# Fitting a minibinder to a helix and loop on an antibiotic biosynthesis monooxygenase

How does a small protein grip a patch where short, mostly nonpolar side chains sit right beside long, charged ones? That is the problem posed by a helix and its neighboring loop on the antibiotic biosynthesis monooxygenase from Epibacterium ulvae. Alanines offer little surface to hold, while arginines and a glutamate are flexible and already well served by water.

Target sequence: MTSAPDIRIFLTGYIDIPETLYATVMAALPTHVALTRAERGCLTFEVSEDNAVSGRLRVFEIFKDQTAFDAHQLRTQQSQWYQITREIPRHFQTAVGHPPETR

Starting minibinder, 84 residues: NPYSAENLAEAFNNGNPAALADAYKVYEAQAEGDDAALDRLREIFLETFAQVQEASGIEDREERVERMRELIAEMLERFREVLQ

Co-folded model of the target and the binder:
Amino acid sequence: MTSAPDIRIFLTGYIDIPETLYATVMAALPTHVALTRAERGCLTFEVSEDNAVSGRLRVFEIFKDQTAFDAHQLRTQQSQWYQITREIPRHFQTAVGHPPETR
Amino acid sequence: NPYSAENLAEAFNNGNPAALADAYKVYEAQAEGDDAALDRLREIFLETFAQVQEASGIEDREERVERMRELIAEMLERFREVLQ
């Protein structure tokens, strides 16, 4: 019997934090990570500082399906994290069933 | 047990609130397939997280960590009650 298709949602990418916001963003990050990991259907949520690019946070996320990912996007838009980071451009890619290809 | 109330309170106080979420995910996994239990566990976790975060404003370190420990211990007991 064939297995069911992998419907997980993968997100990878980064944001570049302006120097003027760095301390504020980094203070808010641990709470954002904790609350995201507690969301239903969040399988992985990793944020780390880029080793080579100063001020860059790299993200790697896995959600069980599109419904979980959409709920995450909605909660994020209503969060303190979003209020702090809303003007910072996102360089994100998504894919279904596998990590996005690096550009 | 790395997810004792004592260890989680210290982790939270040291800037790692995600440790609390990691502990919650262990209990969440035990409720797989039970939507009512999953909803209840998440509700308890979010309530406790807000309380522990408020406790981070206590100036005295020993008082702060003890309060966090109490809140987390209560959360863990409530989790066990849900899973019975």
């Amino acid at each position: 019997m064939t297995s069911a298709p992998d419907i997980r949602i993968f997100l990878t990418g980064y944001i570049d934090i302006p120097e003027t916001l760095y301390a504020t963003v980094m203070a808010a990050l641990p709470t954002h990570v904790a609350l995201t990991r507690a969301e239903r259907g969040c399988l992985t949520f990793e944020v780390s500082e880029d080793n080579a690019v100063s001020g860059r946070l790299r993200v790697f996320e896995i959600f069980k399906d599109q419904t979980a990912f959409d709920a995450h996007q909605l909660r994020t838009q209503q969060s303190q994290w979003y209020q702090i980071t809303r003007e910072i451009p996102r360089h994100f890619q998504t894919a279904v069933g596998h990590p996005p290809e690096t550009r | 047990n790395p997810y004792s109330a004592e260890n989680l309170a210290e982790a939270f106080n040291n800037g790692n609130p995600a440790a609390l979420a990691d502990a919650y995910k262990v209990y969440e996994a035990q409720a797989e397939g039970d939507d009512a239990a999953l909803d209840r566990l998440r509700e308890i976790f979010l309530e406790t997280f807000a309380q522990v975060q408020e406790a981070s404003g206590i100036e005295d370190r020993e008082e702060r960590v003890e309060r966090m420990r109490e809140l987390i211990a209560e959360m863990l007991e409530r989790f066990r009650e849900v899973l019975q």

The site includes the target's helical residues P30, T31, V33, A34, L35, R37, A38 and R75, and its loop from E39 through R40 and G41 to C42. The binder faces it with helices 2 and 3. All structures and binding outcomes here are computational estimates, and none has been measured. Each mutant is compared with the parent, meaning the best design so far.

## Q to E at position 53

Q: The binder's Q53, on helix 3, hydrogen bonds to the target's T31. What happens when its amide becomes a carboxylate?

A: Computed binding goes up, and this mutant becomes the parent. E53 keeps the bond to T31. Elsewhere, the binder's P17 gains contact with the target's A34, while backbone hydrogen bonds involving the target's C42 and R40 are lost. The negative charge may suit this spot, though the contacts give no clear explanation.

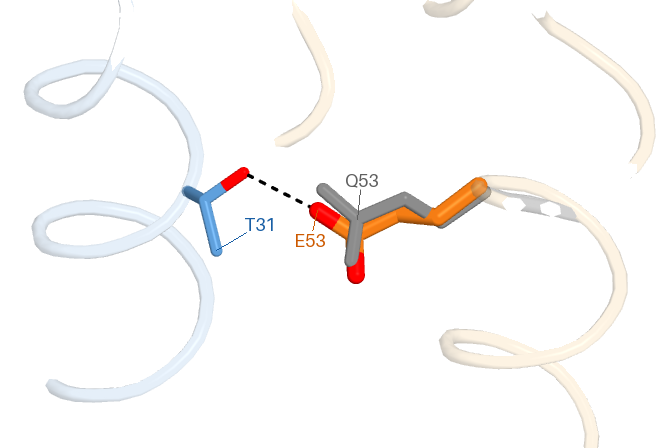
Q to E at position 53 near the target's T31, with the old side chain in gray, the new one in orange and target residues in blue. These views use one predicted model apiece and draw its polar contacts as dashes; a bond that most other predictions lack is treated as absent in the text.

## A to V at position 21

Q: On helix 2, the binder's A21 rests against the target's A34. How does a branched valine fare there?

A: Computed binding goes down sharply. The complex can no longer be modelled with confidence, so there are no new contacts to read. The helices probably approach too closely here to admit extra methyl groups.

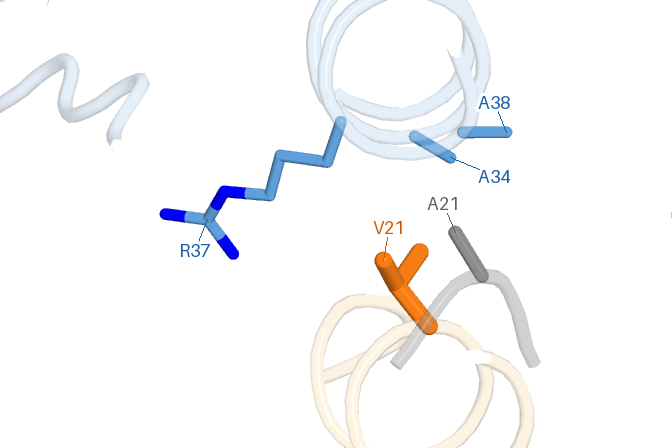
A to V at position 21, with the target's A34, R37 and A38.

## D to T at position 22

Q: The binder's D22 formed a salt bridge with the target's R37 at the start, but only grazes it in the parent. What does threonine do here?

A: It sends computed binding down. T22 makes no lasting contact with the target. Even a loosely placed carboxylate may attract the arginine, and a neutral side chain gives that up.

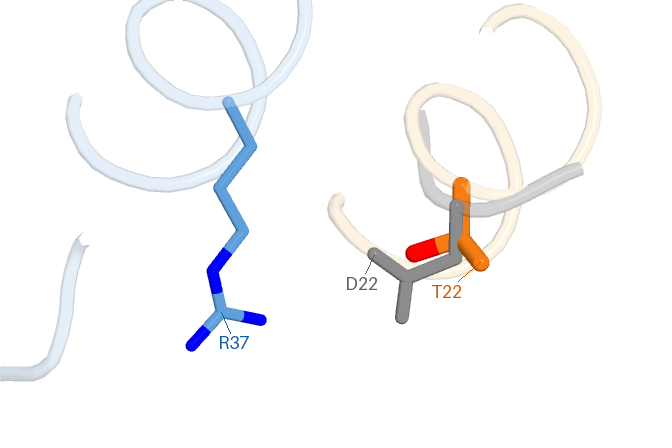
D to T at position 22, beside the target's R37.

## V to L at position 52

Q: The binder's V52, on helix 3, has no consistent contact with the target. Does leucine make a difference?

A: Computed binding holds about level, and the parent stays. L52 is no more engaged than valine was. The binder's K25 regains a hydrogen bond to the target's C42 backbone, while A18 and E53 let go of the target's A34 and T31. These shifts may simply cancel.

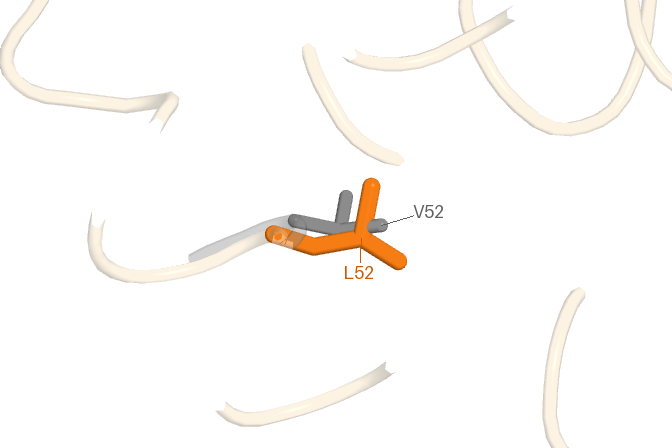
V to L at position 52, with no target residue near enough to draw.

## F to A at position 45

Q: The ring of the binder's F45, on helix 3, lies against the target's A38. What follows from trimming it to a methyl group?

A: Computed binding goes down steeply, and no reliable binding arrangement emerges. Because the target's alanine is so short, the binder probably has to supply the bulk that fills the space between them.

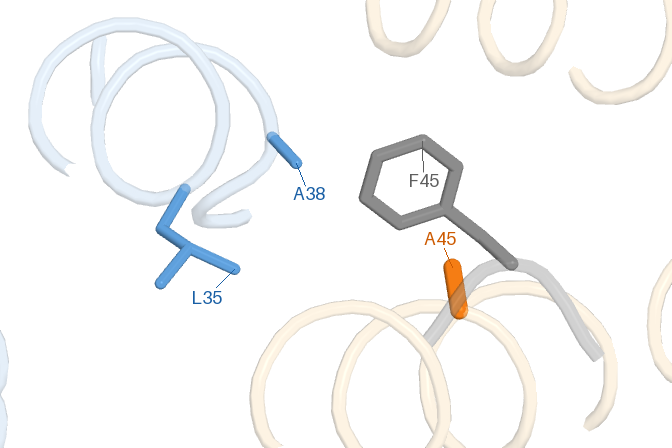
F to A at position 45, with the target's L35 and A38.

## F to V at position 49

Q: One turn along, the binder's F49 covers the target's T31, A34 and L35. Is valine an adequate substitute?

A: Computed binding goes down by a wide margin. The prediction finds no convincing placement for the binder. Valine is nonpolar too, but it likely lacks the reach and flat face needed to span this stretch of helix.

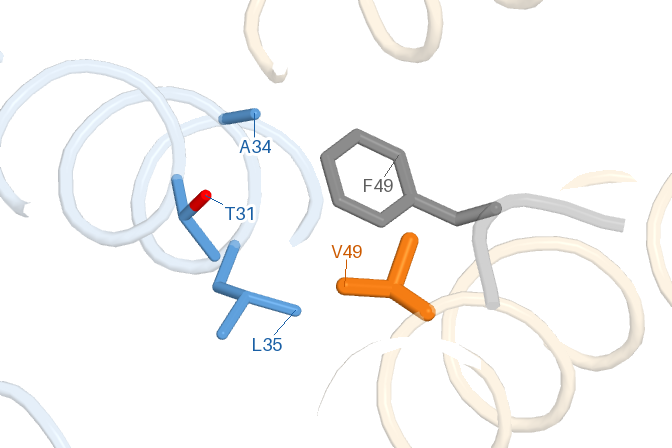
F to V at position 49, facing the target's T31, A34 and L35.

## A to M at position 21 and E to Y at position 28

Q: The binder's A21 touches the target's A34, and E28, also on helix 2, brushes the target's A38 and R40. What if both become larger?

A: Computed binding goes far down, again without a trustworthy model of the complex. Either change could be responsible. Crowding at position 21 would fit the valine result, but the tyrosine's effect cannot be separated out.

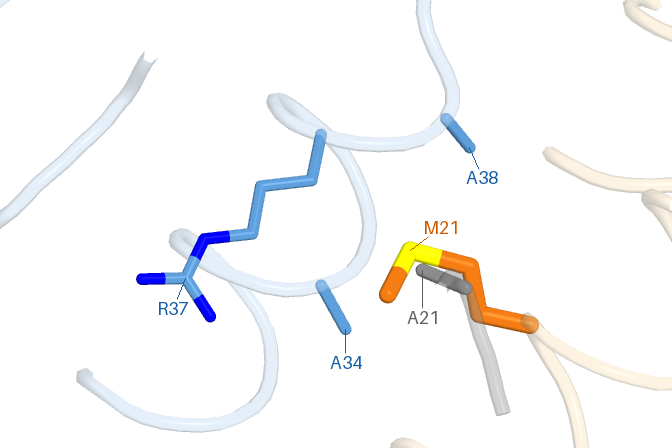
A to M at position 21, with the target's A34, R37 and A38.

## L to E at position 38

Q: On helix 3, the binder's L38 leans on the target's R40. How does a charged side chain compare?

A: Up goes computed binding, and E38 is carried forward. It still lies along R40 and now forms a salt bridge with it, while the binder's K25 gains contact with the target's A38. Glutamate seems to serve both parts of arginine, with methylene groups for the stalk and a carboxylate for the positive tip.

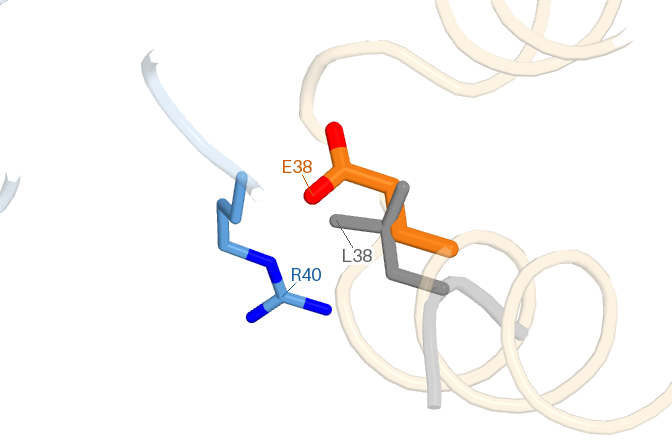
L to E at position 38, next to the target's R40.

## A to D at position 18

Q: The binder's A18, on helix 2, sits against the target's A34 and R37. What does an aspartate bring?

A: Computed binding goes down. D18 forms a salt bridge with R37 but gives up alanine's close packing, and the binder's D22 loses the bridge it makes to R37 in this parent. The binder's K25 also loses its bond to the target's E39 backbone, although F45 picks up the target's L35. The new bridge probably just replaces an existing one, at a cost in fit.

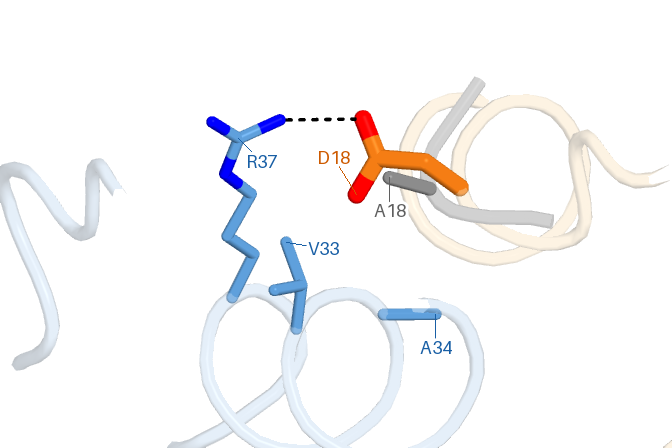
A to D at position 18, with the target's V33, A34 and R37.

## R to Y at position 42

Q: The binder's R42, on helix 3, hydrogen bonds to the backbone of the target's A38. What comes of putting an aromatic ring in its place?

A: Computed binding goes up, making this the new parent. Y42 trades the hydrogen bond for packing against the target's A38 and E39, and the binder's A18 slips off the target's R37. The ring may cover this surface better, and removing a positive charge near the target's R40 could also help.

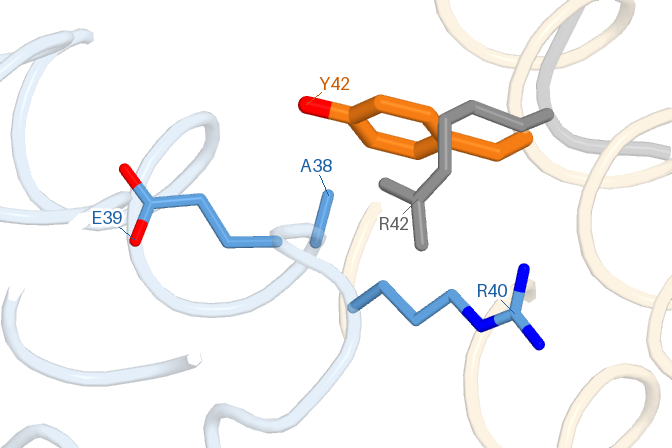
R to Y at position 42, with the target's A38, E39 and R40.

## K to Q at position 25 and E to H at position 53

Q: The binder's K25, on helix 2, hydrogen bonds to the backbone of the target's R37, E39 and C42 and touches A38. The binder's E53 only skims the target's T31 in this parent. How do glutamine and histidine perform?

A: The pair takes computed binding a long way down. Q25 keeps only the bond to R37, and H53 remains marginal at T31. Lysine's long reach and charged tip suit a cluster of backbone carbonyls, so its loss is a plausible cause, but losing the charge at position 53 may contribute.

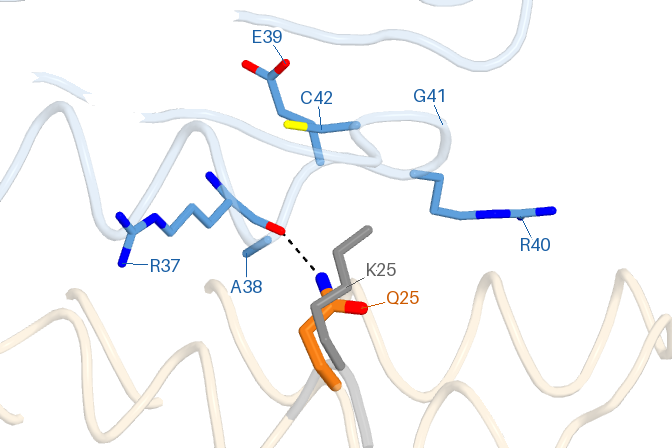
K to Q at position 25, with the target's R37, A38, E39, R40, G41 and C42.

## L to Y at position 46

Q: The binder's L46, on helix 3, makes glancing contact with the target's L35. What is the effect of a tyrosine?

A: Computed binding goes down heavily. Y46 finds no stable partner on the target, and the binder's Y42 leaves the target's A38 as A21 comes into contact with it. The bulky ring may disturb its neighbors, though these small shifts do not fully explain so large a drop.

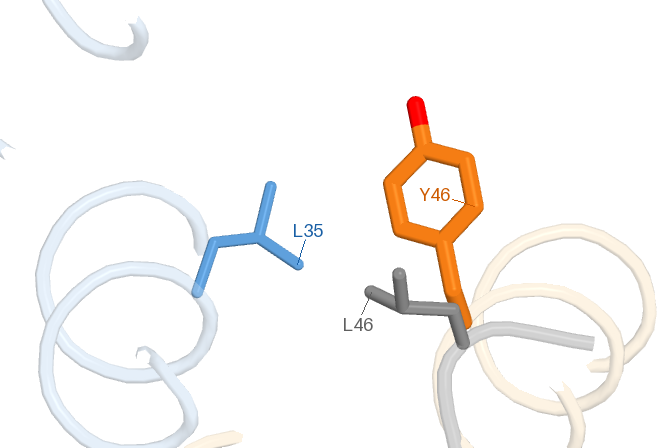
L to Y at position 46, near the target's L35.

## F to W at position 49

Q: The binder's F49 spans the target's T31, A34 and L35. How does a larger aromatic fare?

A: Here computed binding goes down markedly. W49 touches the same residues, but the binder's P17 and A18 lose the target's A34, and K25 loses the target's A38. The binder's Y42 does gain the target's R40. The larger ring probably props helix 2 away. Taken with valine, this suggests a narrow size preference.

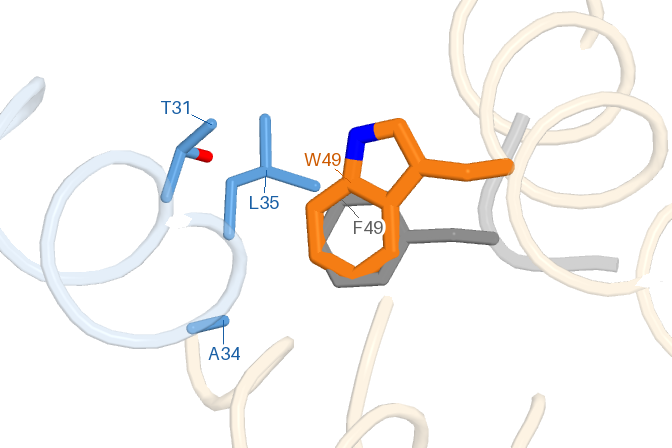
F to W at position 49, facing the target's T31, A34 and L35.

## P to I at position 2 and Y to L at position 24

Q: The binder's P2 lies in a loop with no regular target contact, while Y24, on helix 2, meets the target's A38. What happens with aliphatic side chains at both?

A: Computed binding goes up, and both changes join the parent. I2 stays off the target, and L24 keeps the contact with A38. The binder's A21 now also reaches the target's R37 and A38, and Y42 reaches R40. The smaller leucine may let the helices settle closer, although this mutant cannot divide the credit.

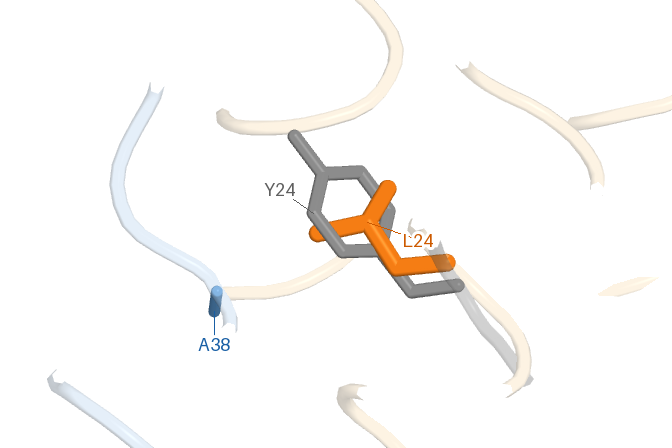
Y to L at position 24, beside the target's A38.

## E to D at position 53

Q: In this parent, the binder's E53 hydrogen bonds to the target's T31. Does shortening it by one methylene matter?

A: Computed binding is essentially unchanged, so E53 stays. D53 makes no steady contact, which suggests that the hydrogen bond itself contributes little. The negative charge shared by both residues may explain glutamate's earlier advantage over glutamine.

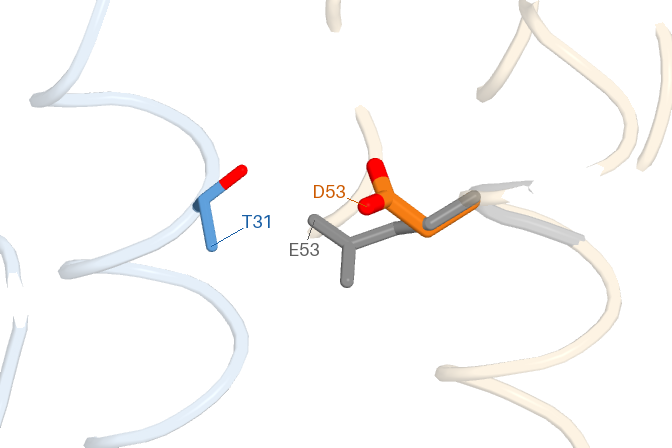
E to D at position 53, near the target's T31.

## L to Y at position 24 and A to E at position 36

Q: The binder's L24 touches the target's A38, and A36, on helix 3, has no persistent target contact. What if tyrosine returns alongside a new glutamate?

A: Computed binding goes down. Y24 still meets A38, and E36 finds no partner. The binder's A21 loses the target's R37, and D35 loses its salt bridge to the target's R40. This fits tyrosine holding the surfaces apart, but E36 could share the blame.

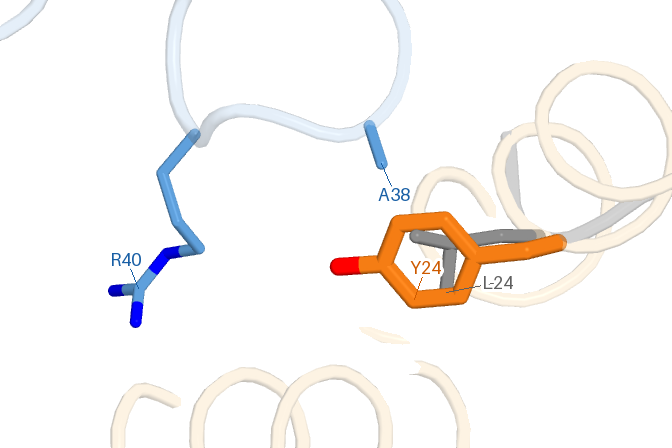
L to Y at position 24, with the target's A38 and R40.

## L to Y at position 24 and D to M at position 39

Q: The binder's L24 lies against the target's A38, and D39, on helix 3, forms a salt bridge with the target's R40. How does tyrosine do when paired with methionine?

A: With these changes, computed binding goes down. Y24 retains A38, but M39 hardly reaches R40, and the binder's E38 stops packing against that arginine. The binder's A21 again loses the target's R37, a recurring pattern that points to the tyrosine. The missing salt bridge may add to the cost.

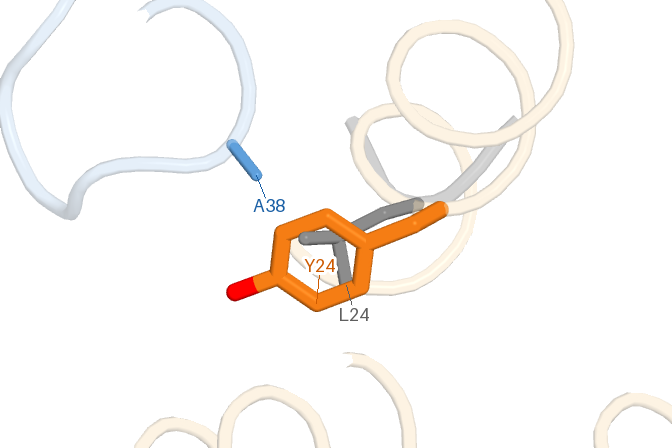
L to Y at position 24, next to the target's A38.

## D to F at position 39 and Y to W at position 42

Q: The binder's D39 pairs with the target's R40, while Y42 covers the target's A38, E39 and R40. What do phenylalanine and tryptophan make of this corner?

A: Computed binding goes down, and the parent is kept. Both new rings lie against R40, but the salt bridge from position 39 is gone, W42 misses A38 and E39, and the binder's E38 no longer packs against R40. Aromatic contact with the arginine apparently does not repay these losses, though neither change is tested alone.

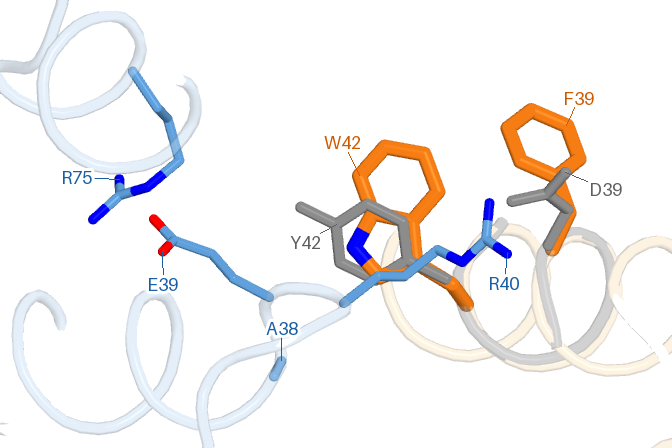
Y to W at position 42 and D to F at position 39, with the target's A38, E39, R40 and R75.

## What this target wants from a binder

The best design carries P to I at position 2, Y to L at position 24, L to E at position 38, R to Y at position 42 and Q to E at position 53. Its computed binding is far above that of the starting design, and its interface is predicted with confidence.

Final sequence: NIYSAENLAEAFNNGNPAALADALKVYEAQAEGDDAAEDRLYEIFLETFAQVEEASGIEDREERVERMRELIAEMLERFREVLQ

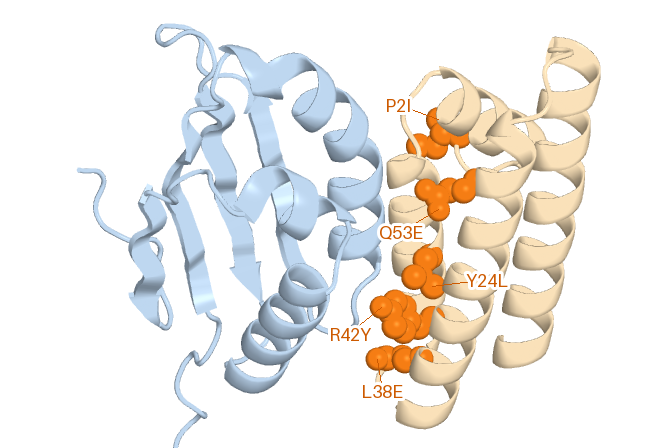
The whole final complex, with the target in pale blue, the binder in pale orange and side chains that differ from the start as orange spheres.

Along the target's helix, the predictions favor close nonpolar packing. The binder's P17, A18 and A21 supply small side chains against the target's A34. Its F45 supplies bulk at the target's A38, and F49 fits across T31, A34 and L35 better than either a smaller or a larger residue. Leucine looks preferable to tyrosine at binder position 24, though that evidence comes only from paired changes.

Toward the target's loop, the predictions favor the binder's acidic D35, E38 and D39 around R40, with Y42 covering the nearby surface and K25 reaching the backbone. Only E38 and Y42 among these are tested singly. Acids also suit binder position 22, near the target's R37, and position 53, where either length serves.

The predictions argue against enlarging the binder's A21, putting aspartate at position 18 or tyrosine at position 46, shrinking F45 and resizing F49. Above all, they disfavor a new contact that comes at the expense of the close fit around it.